The starting design is a three-helix minibinder set against a HEPN domain protein from Eubacteriales.

Target sequence: MTYLDFAENDYKYFMHSYESGYVANNMAANAQNTAEKYLKHLIDQYDHDEQRLDLRTRTLRTHNLSQLMNYLSNEMGMEIPLRVKRDINALNNYYFNARYPGDNSFFVSKDDIEICKEGLDSCRELVLSVDKEMRTKNKEKELISENIPIVEDEEWDI

Starting binder sequence: SLSPDELFEEMERIYEEGARVFQRLPGKDPERAAEAFARLIAEAERLGLDTGALRFTYRQLLRAAARR

The binder's first helix runs along the target, from L55, R58 and Q67 at one end to Y95, F96 and Y100 at the other. Its third helix lies against target N93, Y94, F96 and F106, and its second reaches target F96 through F37. All structures and binding outcomes here come from computational prediction, not experiment. Each variant is compared with the template, the best design up to that point, and mutations always refer to the binder.

## Variant 1: D5I

D5, early in the first helix, forms a salt bridge with target R58. With isoleucine there, predicted affinity is much higher, and the variant becomes the template.

I5 rests against target D54, L55 and R58, while binder E12 gains a hydrogen bond to target Q67 and A53 a backbone hydrogen bond to target N93. Covering the leucine and the arginine's aliphatic stem is probably worth more than the salt bridge, and the mutation also removes a negative charge near target D54.

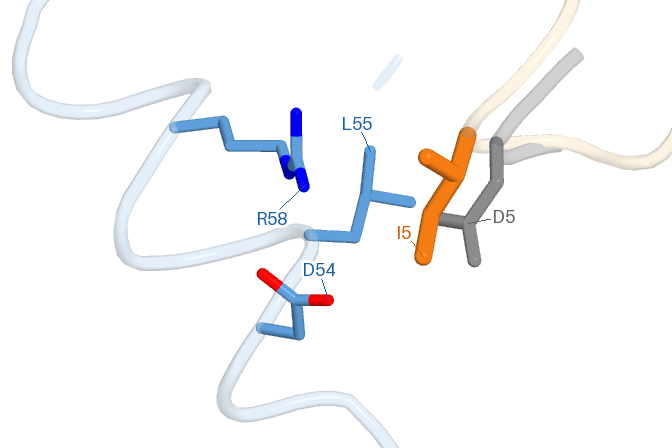
D5I beside target D54, L55 and R58, with the old side chain in gray, the new one in orange and target residues in blue. Only one of the repeated predictions is pictured each time, with dashes for its possible hydrogen bonds; the text follows the consensus of the predictions, so the two can differ.

## Variant 2: Y15M

Midway along the first helix, Y15 contacts target N64, Y95 and F96. The methionine variant is expected to be a stronger binder, so Y15M is carried forward.

M15 keeps Y95 and F96 but leaves N64. Binder D50 now meets target S66, and A53 loses its hold on target N93. A flexible, nonpolar chain may fit against the target's aromatic rings more easily than a rigid tyrosine.

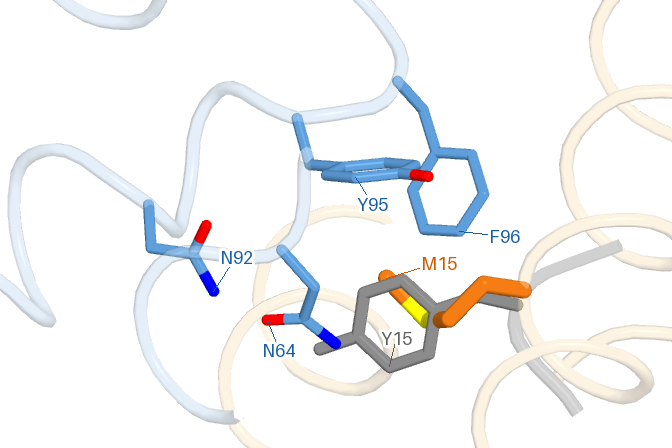
Y15M with target N64, N92, Y95 and F96.

## Variant 3: E9D

E9 lies against target R58 and forms a salt bridge with it. Shortening it to aspartate leaves predicted affinity about the same, and the template stays.

D9 retains the salt bridge, which suggests that either acid can reach the arginine.

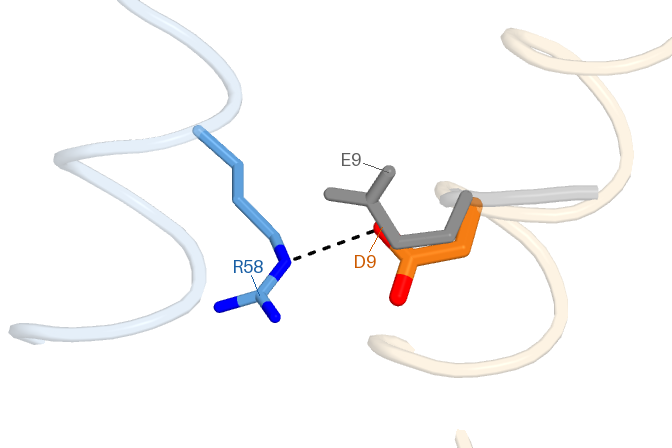
E9D and target R58.

## Variant 4: A38G

A38, in the second helix, has no consistent contact with the target. Glycine makes no appreciable difference to predicted affinity and is not adopted.

G38 also stays clear of the target, so the missing methyl group presumably matters little to the interface.

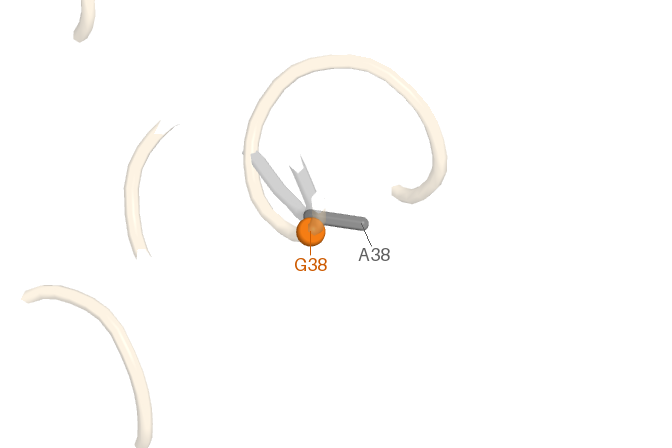
A38G, with no target residue near enough to be drawn.

## Variant 5: F56P

F56, in the third helix, sits against target N93 and Y94. The proline variant is expected to be a much weaker binder and is discarded.

The model cannot place it reliably, so its contacts are unknown. Proline removes the aromatic ring and lacks the backbone NH that a helix needs, and either could contribute.

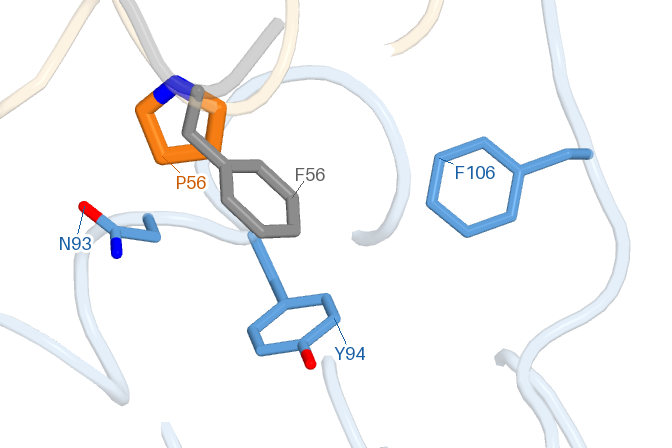
F56P laid onto the earlier design's pose, with target N93, Y94 and F106.

## Variant 6: M11N

M11, in the first helix, touches target Q67. Asparagine is expected to bind about as well, and the template keeps methionine.

N11 preserves the contact and adds a hydrogen bond to Q67. That bond may simply offset the cost of taking a polar group out of water.

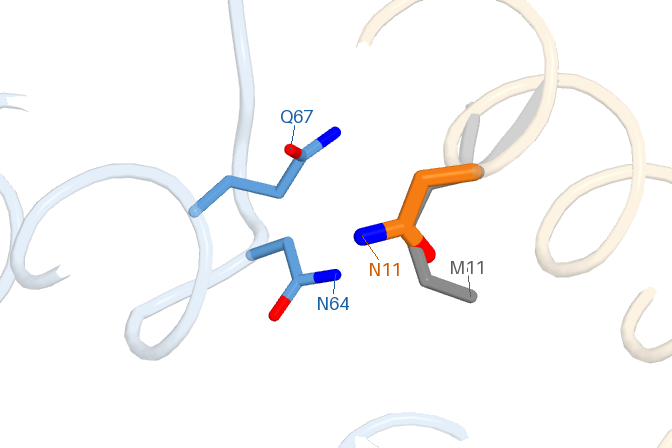
M11N near target N64 and Q67.

## Variant 7: F56S

Serine now replaces the F56 ring that lies against target N93 and Y94. Predicted affinity is much lower, and F56 stays.

S56 touches N93 and hydrogen-bonds to its backbone but does not reach Y94. The bond between binder E12 and target Q67 also disappears. Since serine distorts a helix far less than proline, the two results together suggest that the large aromatic side chain itself matters.

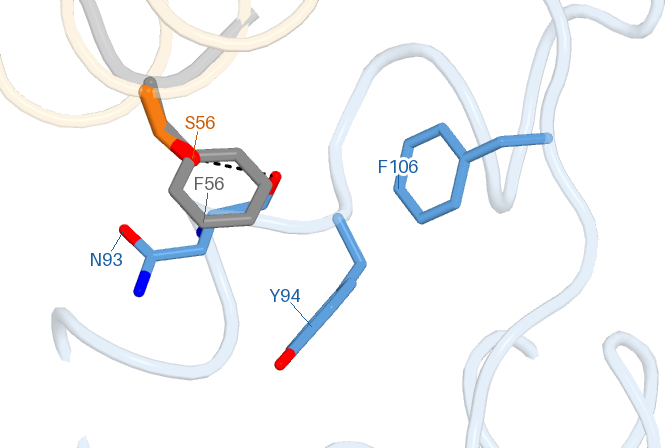
F56S with target N93, Y94 and F106.

## Variant 8: E9D, A19M and P26R

All three mutations lie in the first helix. E9 pairs with target R58, A19 contacts target F96 and Y100, and P26 only grazes target D103. The combination has higher predicted affinity and becomes the template.

D9 keeps the salt bridge, M19 reaches target Y95, F96 and R99, and R26 lies against target F106. Binder F22 and L61 also meet F106, and Q60 hydrogen-bonds to target N97, while F22 leaves target N104 and I5 leaves target D54. E9D was neutral alone, so the gain plausibly comes from the longer side chains at 19 and 26 covering more aromatic surface, though their effects cannot be separated.

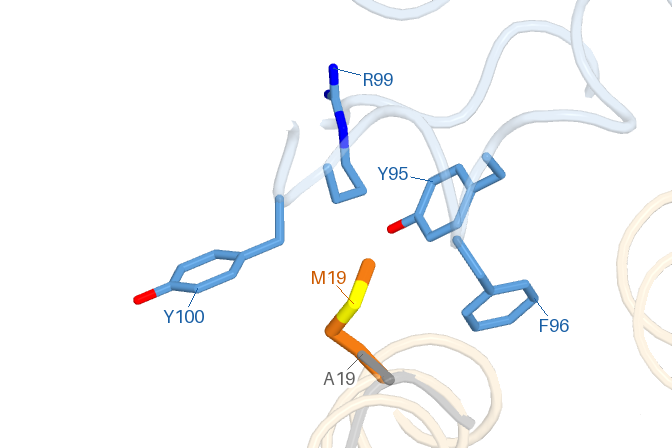
A19M among target Y95, F96, R99 and Y100.

## Variant 9: M15H

M15 nestles against target Y95 and F96. Histidine gives what is expected to be a weaker binder, so methionine remains.

H15 touches the same residues, and the contacts alone do not explain the drop. Like the original tyrosine, however, histidine is a rigid ring with polar atoms, which may suit this spot less than methionine does.

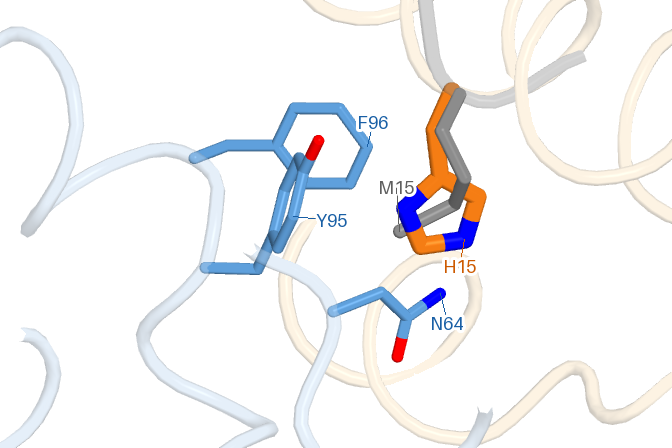
M15H with target N64, Y95 and F96.

## Variant 10: A64L

A64, late in the third helix, contacts target F106. Predicted affinity hardly moves with leucine, and the template is unchanged.

L64 meets the same ring, and binder M19 picks up target Y100. With several binder residues already around F106, extra bulk may have little to add.

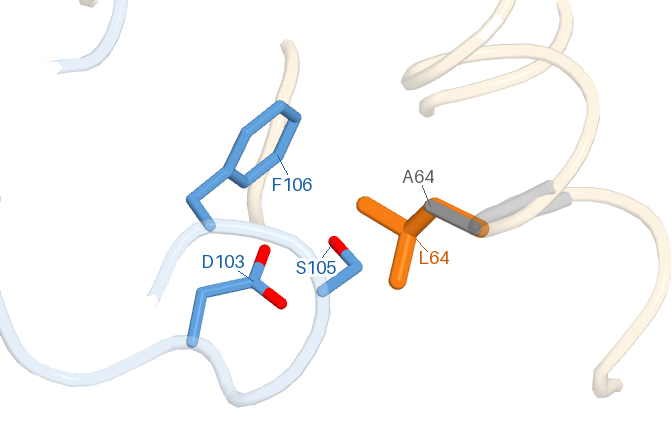
A64L beside target D103, S105 and F106.

## Variant 11: Q60K

Q60, in the third helix, hydrogen-bonds to target N97 and touches target F106. The lysine variant has similar predicted affinity and is not taken forward.

K60 rests against N97 without the hydrogen bond and loses F106, while binder Q23 gains a hydrogen bond to target Y100. Either these changes balance or the glutamine contributes little.

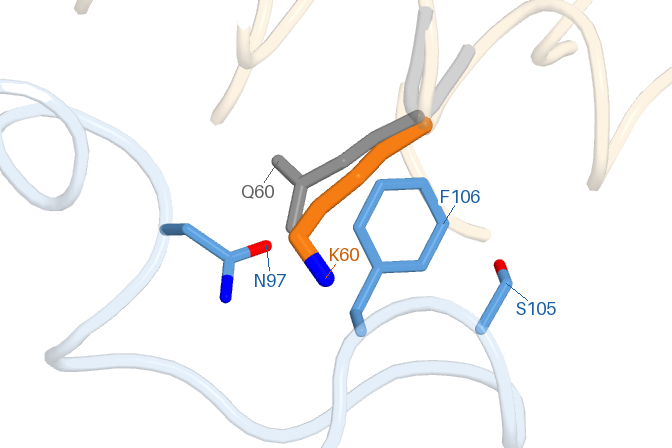
Q60K with target N97, S105 and F106.

## Variant 12: G18Y

G18, in the first helix, makes only glancing contact with target F96. With tyrosine, the design is expected to be a much weaker binder, and glycine is retained.

No reliable binding pose emerges. A likely explanation is that a large ring has no room here and crowds either F96 or the binder's own helices.

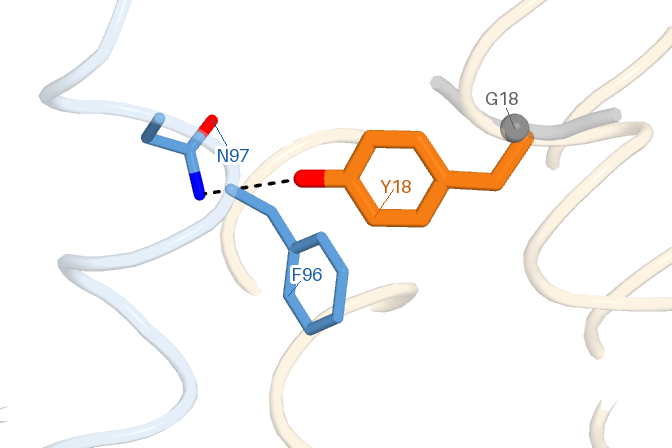
G18Y near target F96 and N97.

## Variant 13: R26N, F37Y and F56N

These mutations span all three helices. R26 contacts target F106, F37 contacts target F96, and F56 contacts target N93 and Y94. Together they make predicted affinity much lower, and the template stands.

The binder shifts position. N26 only brushes target N104, N56 only brushes target N89 and N93, and Y37 has no lasting contact. Binder M15 also loses target Y95 and F96. The result agrees with the other replacements of F56, but cannot be assigned to one mutation.

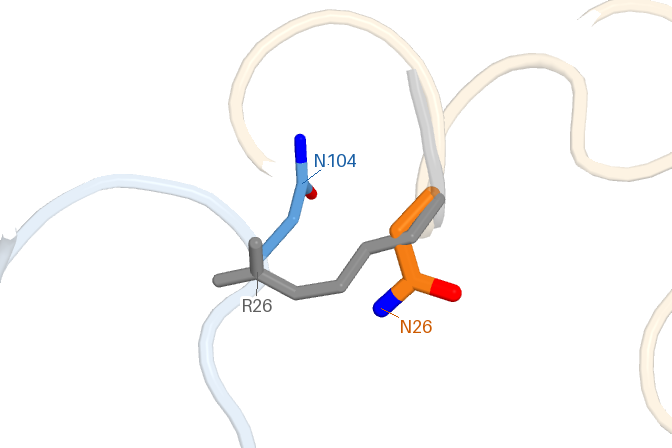
R26N near target N104, with the old binder laid onto the new pose.

## Variant 14: M15L, M19I and G27S

In the first helix, M15 and M19 both touch target Y95 and F96, and M19 also reaches target R99. G27 has no steady partner. The variant is expected to be a weaker binder and is set aside.

L15 and I19 keep those contacts and add target N64 and Y100, respectively, while S27 hydrogen-bonds to target S105. However, binder F8 and E12 lose their hydrogen bonds to target Q67, and D50 leaves target S66. Branched side chains may seat the helix less well than methionines, although no mutation is isolated here.

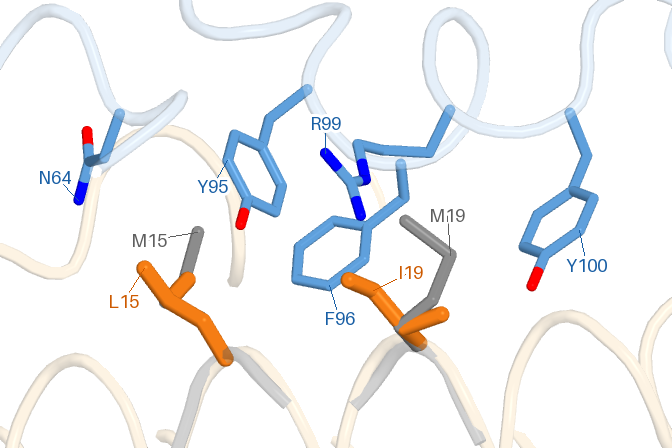
M19I and M15L with target N64, Y95, F96, R99 and Y100.

## Variant 15: E12L, F22M and A53Q

In the first helix, E12 hydrogen-bonds to target T62 and Q67, and F22 contacts target F96, N97 and F106. A53, in the third, touches target N93. Predicted affinity is much lower for this combination, and none of it is kept.

L12 cannot form the glutamate's bonds and instead touches target R61. M22 loses N97, and Q53 hydrogen-bonds to target N64 and the backbone of H63. Binder F8 also loses its backbone bond to Q67, and M11 its contact with it. The weakened hold around Q67 and the missing ring at 22 are both plausible causes.

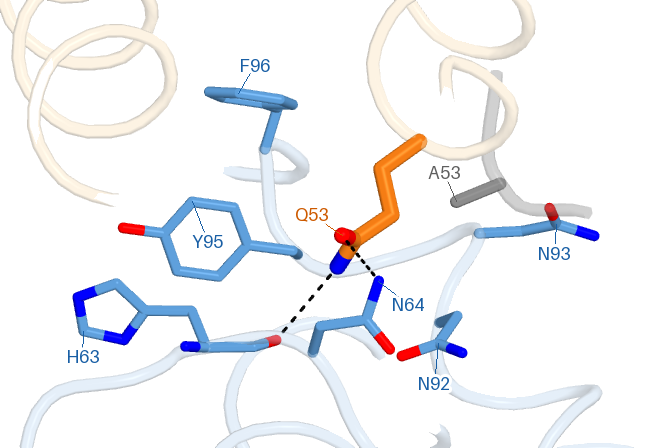
A53Q among target H63, N64, N92, N93, Y95 and F96.

## Variant 16: Q23M

Q23, late in the first helix, lies against target Y100. Methionine leaves predicted affinity essentially level, so the template keeps glutamine.

M23 makes the same contact, suggesting that polar and nonpolar chains of this length serve equally well.

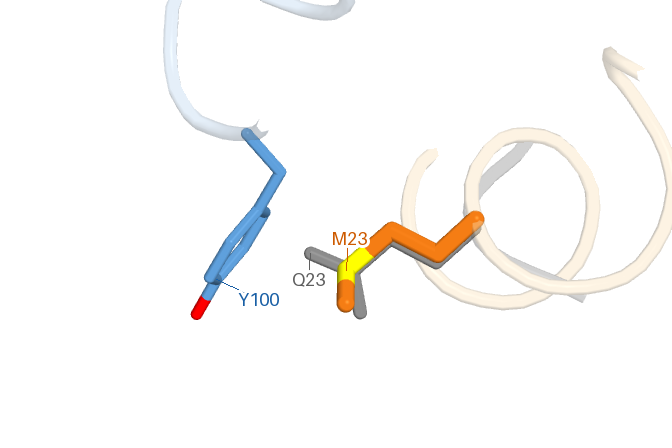
Q23M beside target Y100.

## The final design

The best design overall is variant 8, which carries D5I, E9D, Y15M, A19M and P26R. Its interface is modelled with confidence, and it is expected to be a much stronger binder than the starting design.

Final binder sequence: SLSPIELFDEMERIMEEGMRVFQRLRGKDPERAAEAFARLIAEAERLGLDTGALRFTYRQLLRAAARR

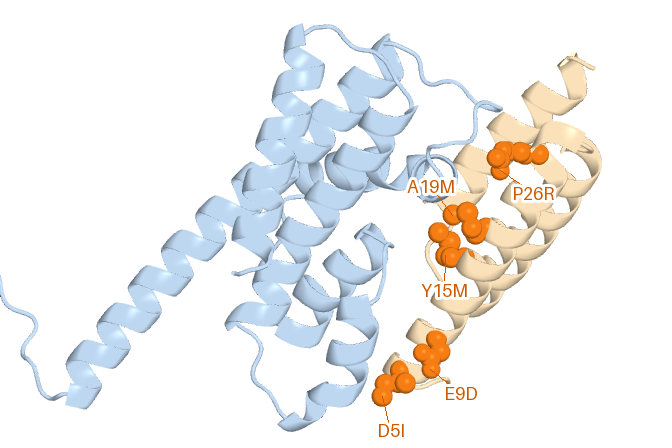
The final complex, with the target in pale blue, the binder in pale orange and side chains that differ from the start as orange spheres.

## What the target wants

The predictions favor nonpolar coverage at both ends of the site. Near target L55 and R58, that means isoleucine rather than aspartate at binder position 5, alongside F8, with either acid at 9 for the salt bridge. Against target Y95 and F96, they favor methionine at 15 and, on evidence from combined mutations, at 19. Binder F56 appears important against target N93 and Y94. F22 and R26 around target F106, and E12's hydrogen bonds to target T62 and Q67, are worth preserving, though none was tested alone.

Binder positions 11, 23, 38, 60 and 64 tolerate the replacements tried without predicted gain. The predictions disfavor a bulky residue at 18, polar rings at 15, and proline or small polar residues at 56. They also caution against adding hydrogen bonds at the expense of existing packing or the bonds to target Q67.